Substitutions in a nanobody against a STAS/SEC14 domain protein

The target, a STAS/SEC14 domain-containing protein from Chloroflexota: MPVTLELIENGRVLSVTFIDPWAMSDALSLFPELERIYNAAERPIHALIDARQSKLPSSGALRARESPAFKHPMSGHMAVVGAASVVRAVAETVFRLARFQRVTFFDTYEEGLAFLRTLLAQEAEASADSQATMNS

The starting nanobody: QVQLQESGGGLVQAGGSLRLSCKASGITFSDALTTWYRQAPGKERELVALIGDDGIIETVDSVKGRFTISRDNVQNTVYLEMNNLKPEDTAVYYCNAQGQFSTDDYWGQGTQVTVSS

Co-folded model of the target and the binder:
């Protein structure tokens, strides 16, 4: 339970919360469920990584680069909230090694969630425009 | 075979300095994330400082300004220079490294730092 996963925003945002103490195995154990969620997705699913109560695991942090959140075609943007500077430095290394660029860091949970909601609104507008064009 | 060997620990008075070294064989630090951890008796292991393969450095707030991590790529050695040491810095200090192409990370045996008041 030190790393938990919840779908929010009507299934469009994966919220992952890290609470100390946690081990890399806790995060890795979520990968099969992440893959199932992405496999069932019809639209990109964004991620909200809540690091406000997190320090790094004691070892193995670079194994995070194996996450479906970086590689799956249905993964969207990642908002990381509340990361301490050392956590951010390691996360940036993981993102670079995973060649994952769709990430933004925020100081607060509210800023990160608002950003993701902006993306969802833009996607709905684009979808409505496409549907209107096809119907015309 | 990957081996990490820490050295440079010892007994020092408060306000003193030590430089820890971590020498590697079987892994190249310029291709690894290298981290110094410490563990005091009865406490959980905690991160102190890190240096990425790209040379990016971070240090935790409790030691920022007093501890400096660095790397010598020719000698394949990572250092932790510790200045203005305090009794609360007393711990076993461990070097940890994880290579870009490895699923495993590696630990040294640790070196004891004892800061007397």
């Amino acid at each position: 339970m030190p790393v938990t996963l919840e779908l929010i925003e009507n299934g469009r945002v994966l919220s992952v919360t890290f609470i100390d103490p946690w081990a890399m195995s806790d995060a890795l154990s979520l990968f099969p469920e992440l893959e199932r969620i992405y496999n069932a997705a019809e639209r990109p699913i964004h991620a909200l990584i809540d690091a406000r109560q997190s320090k790094l695991p004691s070892s193995g942090a670079l194994r995070a680069r194996e996450s479906p959140a970086f590689k799956h075609p249905m993964s969207g943007h990642m908002a990381v909230v509340g990361a301490a500077s050392v956590v951010r430095a390691v996360a940036e290394t993981v993102f670079r090694l995973a060649r994952f660029q769709r990430v933004t860091f925020f100081d607060t949970y509210e800023e990160g969630l608002a950003f993701l909601r902006t993306l969802l609104a833009q996607e709905a507008e684009a979808s409505a425009d496409s549907q209107a064009t096809m119907n015309s | 075979q990957v081996q990490l060997q820490e050295s440079g620990g010892g007994l020092v008075q408060a306000g003193g300095s030590l430089r820890l070294s971590c020498k590697a064989s079987g892994i190249t630090f310029s291709d690894a994330l290298t981290t110094w951890y410490r563990q005091a008796p009865g406490k959980e292991r905690e991160l102190v400082a890190l240096i990425g393969d790209d040379g990016i450095i971070e240090t935790v707030d409790s030691v920022k300004g007093r501890f400096t991590i660095s790397r010598d790529n020719v000698q394949n050695t990572v250092y932790l220079e510790m200045n203005n040491l305090k009794p609360e810095d007393t711990a076993v200090y461990y070097c940890n490294a994880q290579g870009q192409f490895s699923t495993d990370d590696y630990w040294g045996q640790g070196t004891q730092v004892t800061v007397s008041s």

The site on the target comprises a loop from Leu56 to Gly60, the helical residues that follow it up to Arg65, and a helical surface from Val86 to Leu97. Both chains are numbered sequentially, without an antibody numbering scheme. Every structure and change in binding here comes from a computational model's assessment of predicted interfaces, not from measurement. Each mutant is made from, and compared with, the best design so far, called the incumbent.

What happens when the nanobody's CDR2 changes from leucine 50 to serine? The modelled interface deteriorates sharply. Leu50 only grazes the target's Leu56, Val86, Ala89 and Val90, and the mutant has no reliable docked position. A small polar side chain probably leaves this hydrophobic patch poorly covered, or unsettles the nanobody's own packing.

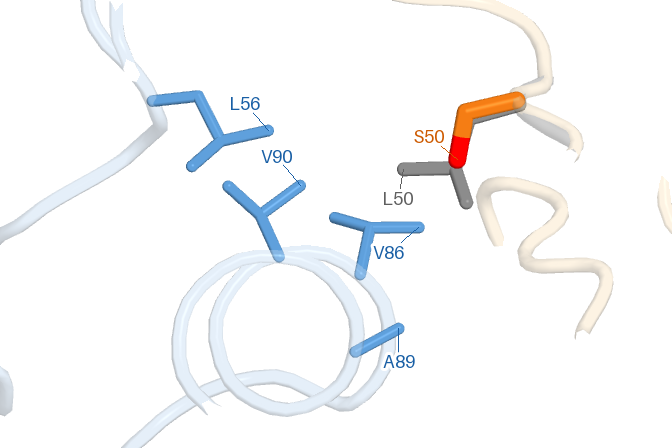
Leucine 50 to serine, overlaid on the earlier pose, with the old side chain gray, the new one orange and the target's Leu56, Val86, Ala89 and Val90 blue. Here and below, any dashes link polar atoms that lie close in one sampled model; the discussion ignores those that don't recur across predictions.

How does CDR2 respond to isoleucine 56 to arginine together with glutamate 58 to phenylalanine? The modelled interface improves, and this mutant becomes the incumbent. Ile56 has no consistent contact, whereas Arg56 forms a salt bridge with the target's Glu92, rests against Ala89 and hydrogen-bonds to its backbone. Phe58 gives up the glutamate's hydrogen bond to target Ser85 and lies against target Leu56 and Val86. Both charge pairing and hydrophobic burial are plausible gains, but their shares cannot be separated.

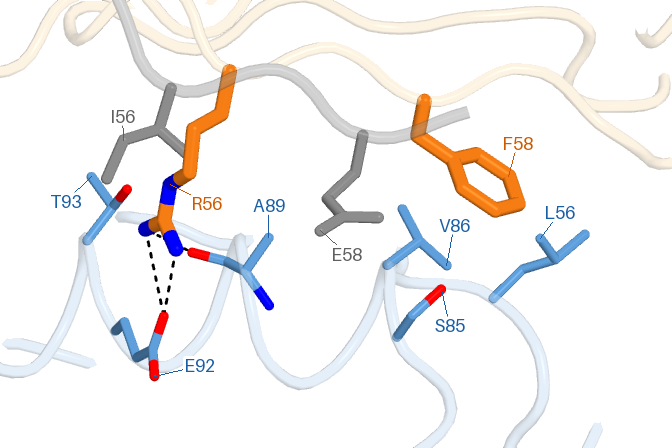
Isoleucine 56 to arginine and glutamate 58 to phenylalanine, near target Leu56, Val86, Ala89 and Glu92.

What follows from aspartate 54 to tyrosine in CDR2, with asparagine 96 to tyrosine in CDR3? A large deterioration of the modelled interface results. In the incumbent, Asp54 just brushes the target's Thr93 and Arg96, and Asn96 brushes target Ser59. The mutant cannot be placed with confidence. Two bulky rings may crowd the interface, though neither can be blamed individually.

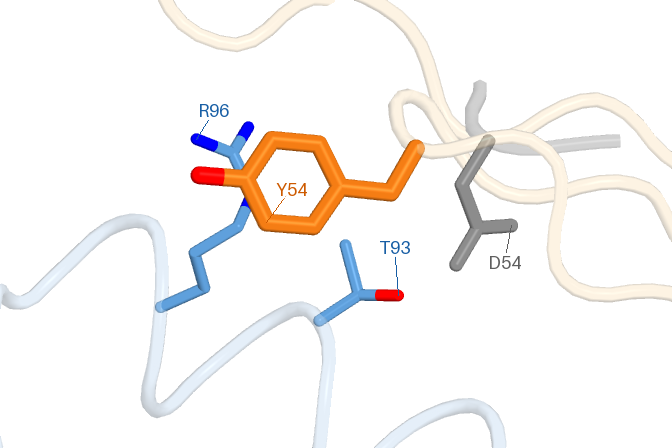
Aspartate 54 to tyrosine, beside target Thr93 and Arg96.

What is the effect of glutamine 98 to glutamate in CDR3? It improves the modelled interface, and the substitution is kept. Gln98 already hydrogen-bonds to the target backbone at Gly60, Ala61 and Leu62. Glu98 retains these bonds and its packing, and also reaches the backbone of target Arg63. The first turn of a helix exposes backbone NH groups, which probably suit a negatively charged acceptor better than a neutral amide.

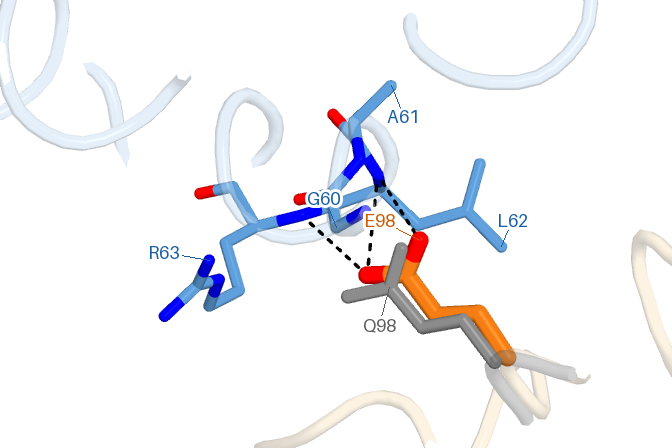
Glutamine 98 to glutamate, beside target Gly60, Ala61, Leu62 and Arg63.

Where does CDR2 stand after arginine 56 to asparagine and phenylalanine 58 to tyrosine? The modelled interface deteriorates. Asn56 makes no lasting contact, forfeiting the salt bridge to target Glu92, while Tyr58 stays against target Ser85 and Val86 but leaves Ala89. The nanobody's Asp54 gains a salt bridge with target Arg96, evidently without making up the difference. The lost arginine is a reasonable suspect, but the added hydroxyl may also matter.

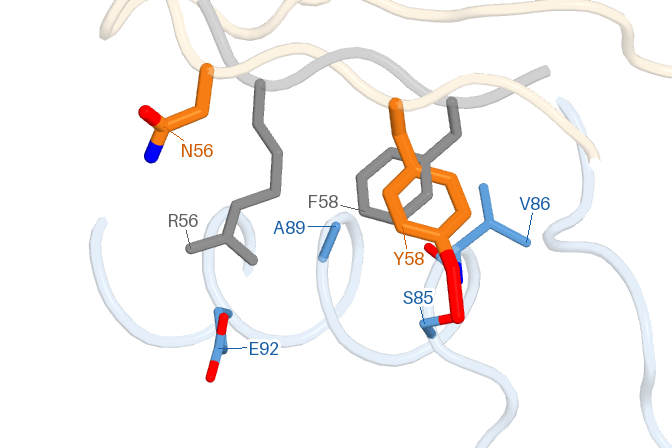
Arginine 56 to asparagine and phenylalanine 58 to tyrosine, near target Ser85, Val86, Ala89 and Glu92.

What does glutamine 100 to tryptophan do in CDR3? It causes the modelled interface to deteriorate. Gln100 touches the target's Leu97 and uses its own backbone to hydrogen-bond to target Arg65. Trp100 lies against Arg96 as well as Leu97, but that hydrogen bond disappears. Accommodating the large ring may pull the nanobody's loop out of position.

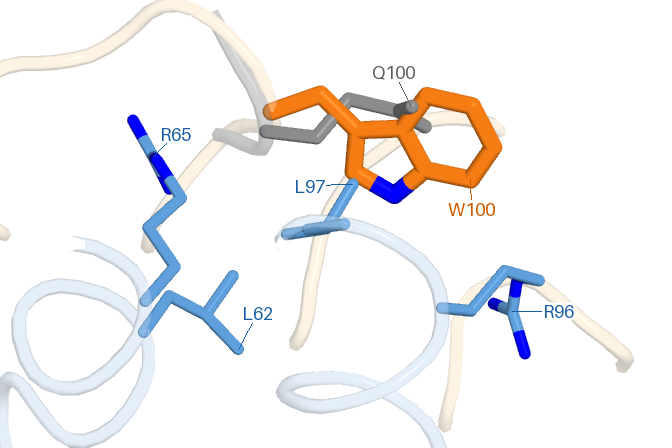
Glutamine 100 to tryptophan, among target Leu62, Arg65, Arg96 and Leu97.

How does the nanobody fare with phenylalanine 58 to glycine? Its modelled interface deteriorates. The ring covers the target's Ser85, Val86 and Ala89, whereas glycine hardly reaches the last two. The nanobody's Leu47 and Leu50 pick up contacts with target Val86 and Val90, respectively, yet do not compensate. This single substitution suggests that the ring's packing contributes in its own right.

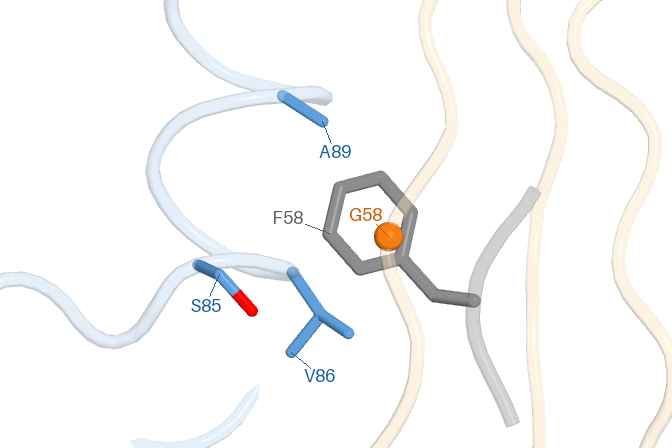
Phenylalanine 58 to glycine, facing target Ser85, Val86 and Ala89.

What comes of aspartate 105 to asparagine in CDR3? Here the modelled interface deteriorates. Asp105 sits against the target's Ser59 and Gly60, and Asn105 keeps only Gly60. Since the two side chains are almost the same size, the missing negative charge is the likely cause, although Asp105 forms no salt bridge with the target.

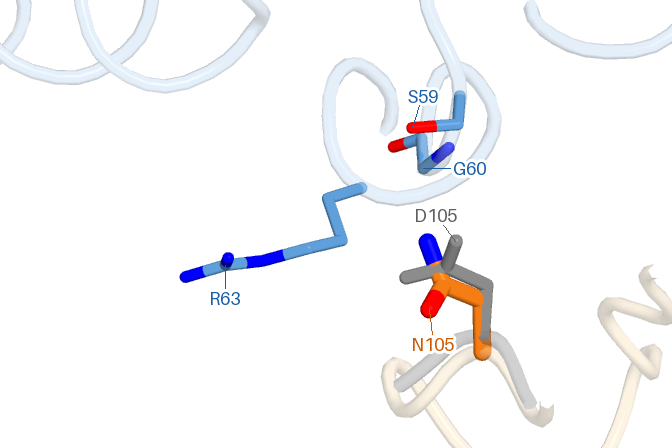
Aspartate 105 to asparagine, near target Ser59, Gly60 and Arg63.

What if the nanobody carries both aspartate 53 to leucine and aspartate 105 to lysine? The modelled interface deteriorates severely. No convincing complex emerges to show new contacts. Leucine cannot make Asp53's salt bridge with target Arg96, and lysine reverses the charge beside target Ser59 and Gly60. Either could be costly at a site bearing several arginines.

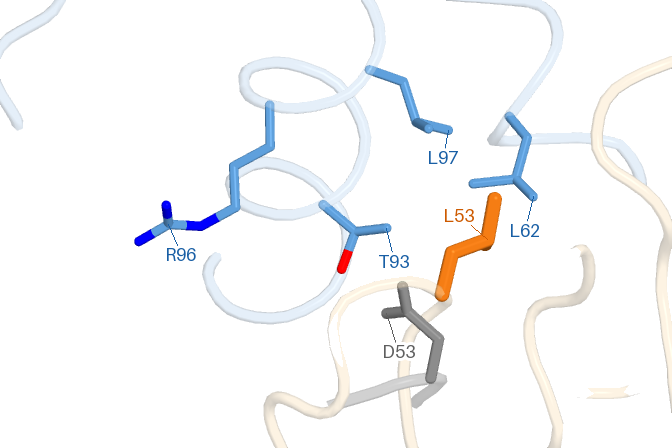
Aspartate 53 to leucine, near target Leu62, Thr93, Arg96 and Leu97.

And what about aspartate 105 to glutamate? The modelled interface is essentially unchanged, so the incumbent keeps its aspartate. Glu105 preserves the packing and adds hydrogen bonds to target Ser59 and the Gly60 backbone, while the nanobody's Glu98 loses its bond to the backbone of target Arg63. Set beside the asparagine result, this suggests that charge matters more than length at position 105.

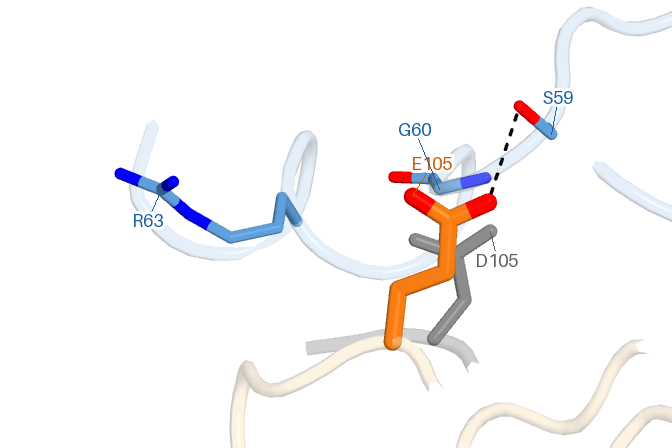
Aspartate 105 to glutamate, near target Ser59, Gly60 and Arg63.

How do phenylalanine 58 to tyrosine and aspartate 105 to serine work together in the nanobody? The modelled interface deteriorates greatly. The incumbent has a nonpolar ring over target Val86 and Ala89 and an acid by target Ser59 and Gly60, but the mutant has no dependable pose. Losing that charge again fits the earlier results. The tyrosine's role remains uncertain, because neither mutant containing it tests it alone.

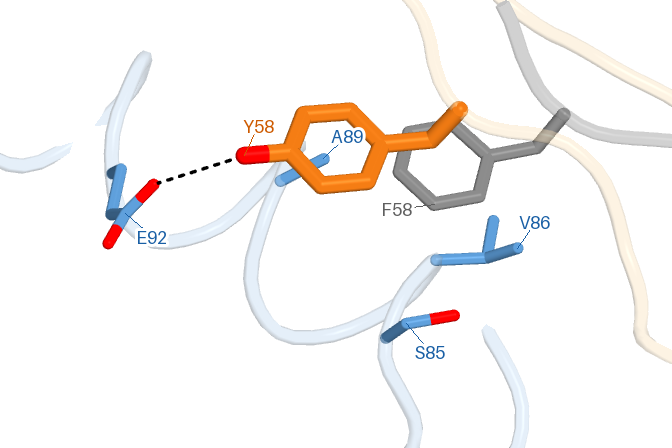
Phenylalanine 58 to tyrosine, near target Ser85, Val86, Ala89 and Glu92.

What results from the nanobody substitutions leucine 50 to phenylalanine and glutamate 98 to serine? The deterioration in the modelled interface is large, leaving the binding position unresolved. Leu50 rests on target Val86, where a ring may be too bulky. Serine is uncharged and probably too short to reproduce Glu98's bonds to the target backbone from Gly60 to Arg63. Either substitution, or both, could be responsible.

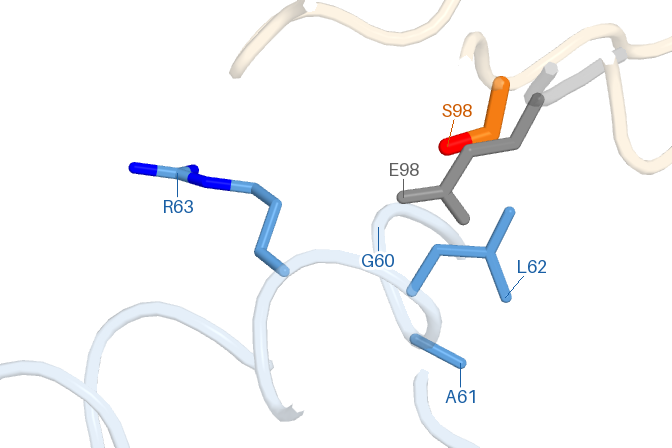
Glutamate 98 to serine, beside target Gly60, Ala61, Leu62 and Arg63.

How does CDR3 respond to glycine 99 to glutamate? The modelled interface deteriorates. Both residues make only glancing contact with target Leu62 and Arg65, and the mixed gains and losses elsewhere offer no clear explanation. Glycine may allow a backbone shape that helps position its neighbours in the loop.

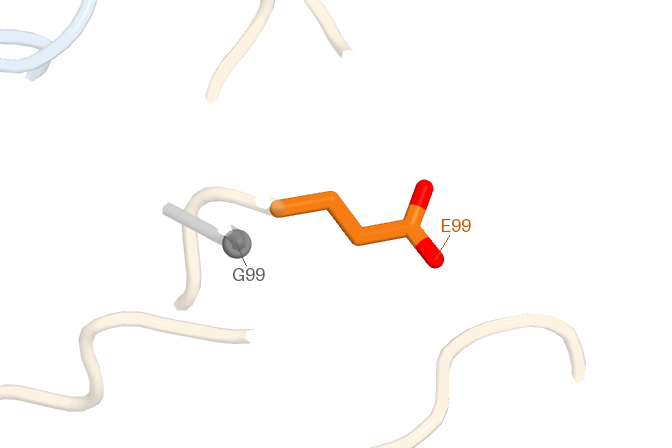
Glycine 99 to glutamate, with no target residue near enough to be drawn.

What happens in CDR3 with glutamine 100 to asparagine? The modelled interface improves, giving a new incumbent. Like the glutamine, Asn100 touches target Leu97 and hydrogen-bonds through its backbone to target Arg65, so the contacts do not account for the gain. Together with the tryptophan result, it hints that a compact side chain fits this position best.

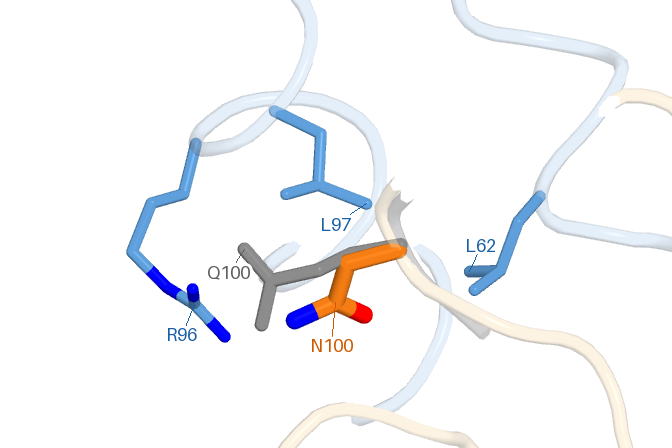
Glutamine 100 to asparagine, near target Leu62, Arg96 and Leu97.

What do arginine 56 to tyrosine in CDR2 and serine 102 to aspartate in CDR3 bring? With this pair, the modelled interface deteriorates. Tyr56 leans on target Arg96, abandoning the arginine's contacts with target Ala89 and Glu92. Asp102 keeps the serine's backbone hydrogen bond to target Arg65. The changed contacts point toward position 56, though the aspartate cannot be cleared.

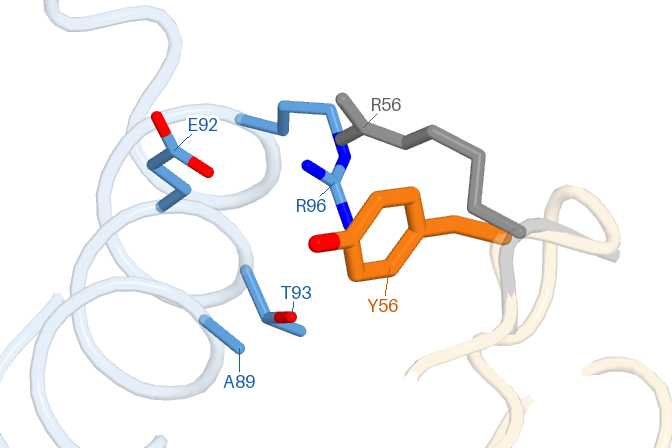
Arginine 56 to tyrosine, with the old binder overlaid on the new pose, near target Ala89, Glu92, Thr93 and Arg96.

The best design overall carries isoleucine 56 to arginine, glutamate 58 to phenylalanine, glutamine 98 to glutamate and glutamine 100 to asparagine. Its modelled interface is greatly improved over the start and is predicted with confidence.

Its sequence: QVQLQESGGGLVQAGGSLRLSCKASGITFSDALTTWYRQAPGKERELVALIGDDGRIFTVDSVKGRFTISRDNVQNTVYLEMNNLKPEDTAVYYCNAEGNFSTDDYWGQGTQVTVSS

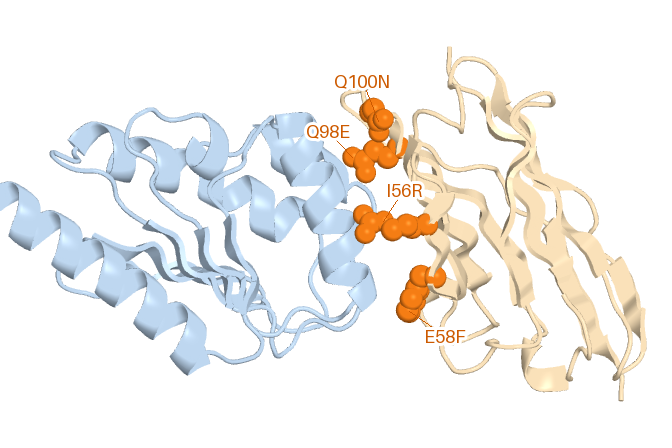
The final complex, with the target pale blue, the nanobody pale orange and the side chains that differ from the start as orange spheres.

What, then, does this target want from a binder? The predictions favor a hydrophobic centre, with the nanobody's Leu33, Leu50 and Phe58 covering the target's Leu56, Leu62, Val86 and Val90. Around it they favor matched charges, with nanobody Arg56 facing target Glu92 and nanobody Asp53 facing target Arg96, although neither position is tested alone. In CDR3 they favor glutamate at 98 against the target backbone from Gly60 to Arg63, glycine at 99, a compact asparagine at 100, and either acid at 105. The backbone at nanobody positions 100 and 102 holds target Arg65, while the untested framework residues Tyr37, Leu47 and Trp107 meet the target's loop. The predictions disfavor stripping away hydrophobic bulk at nanobody positions 50 or 58, placing a large ring at 100, adding an acid at 99, or removing the negative charge at 105.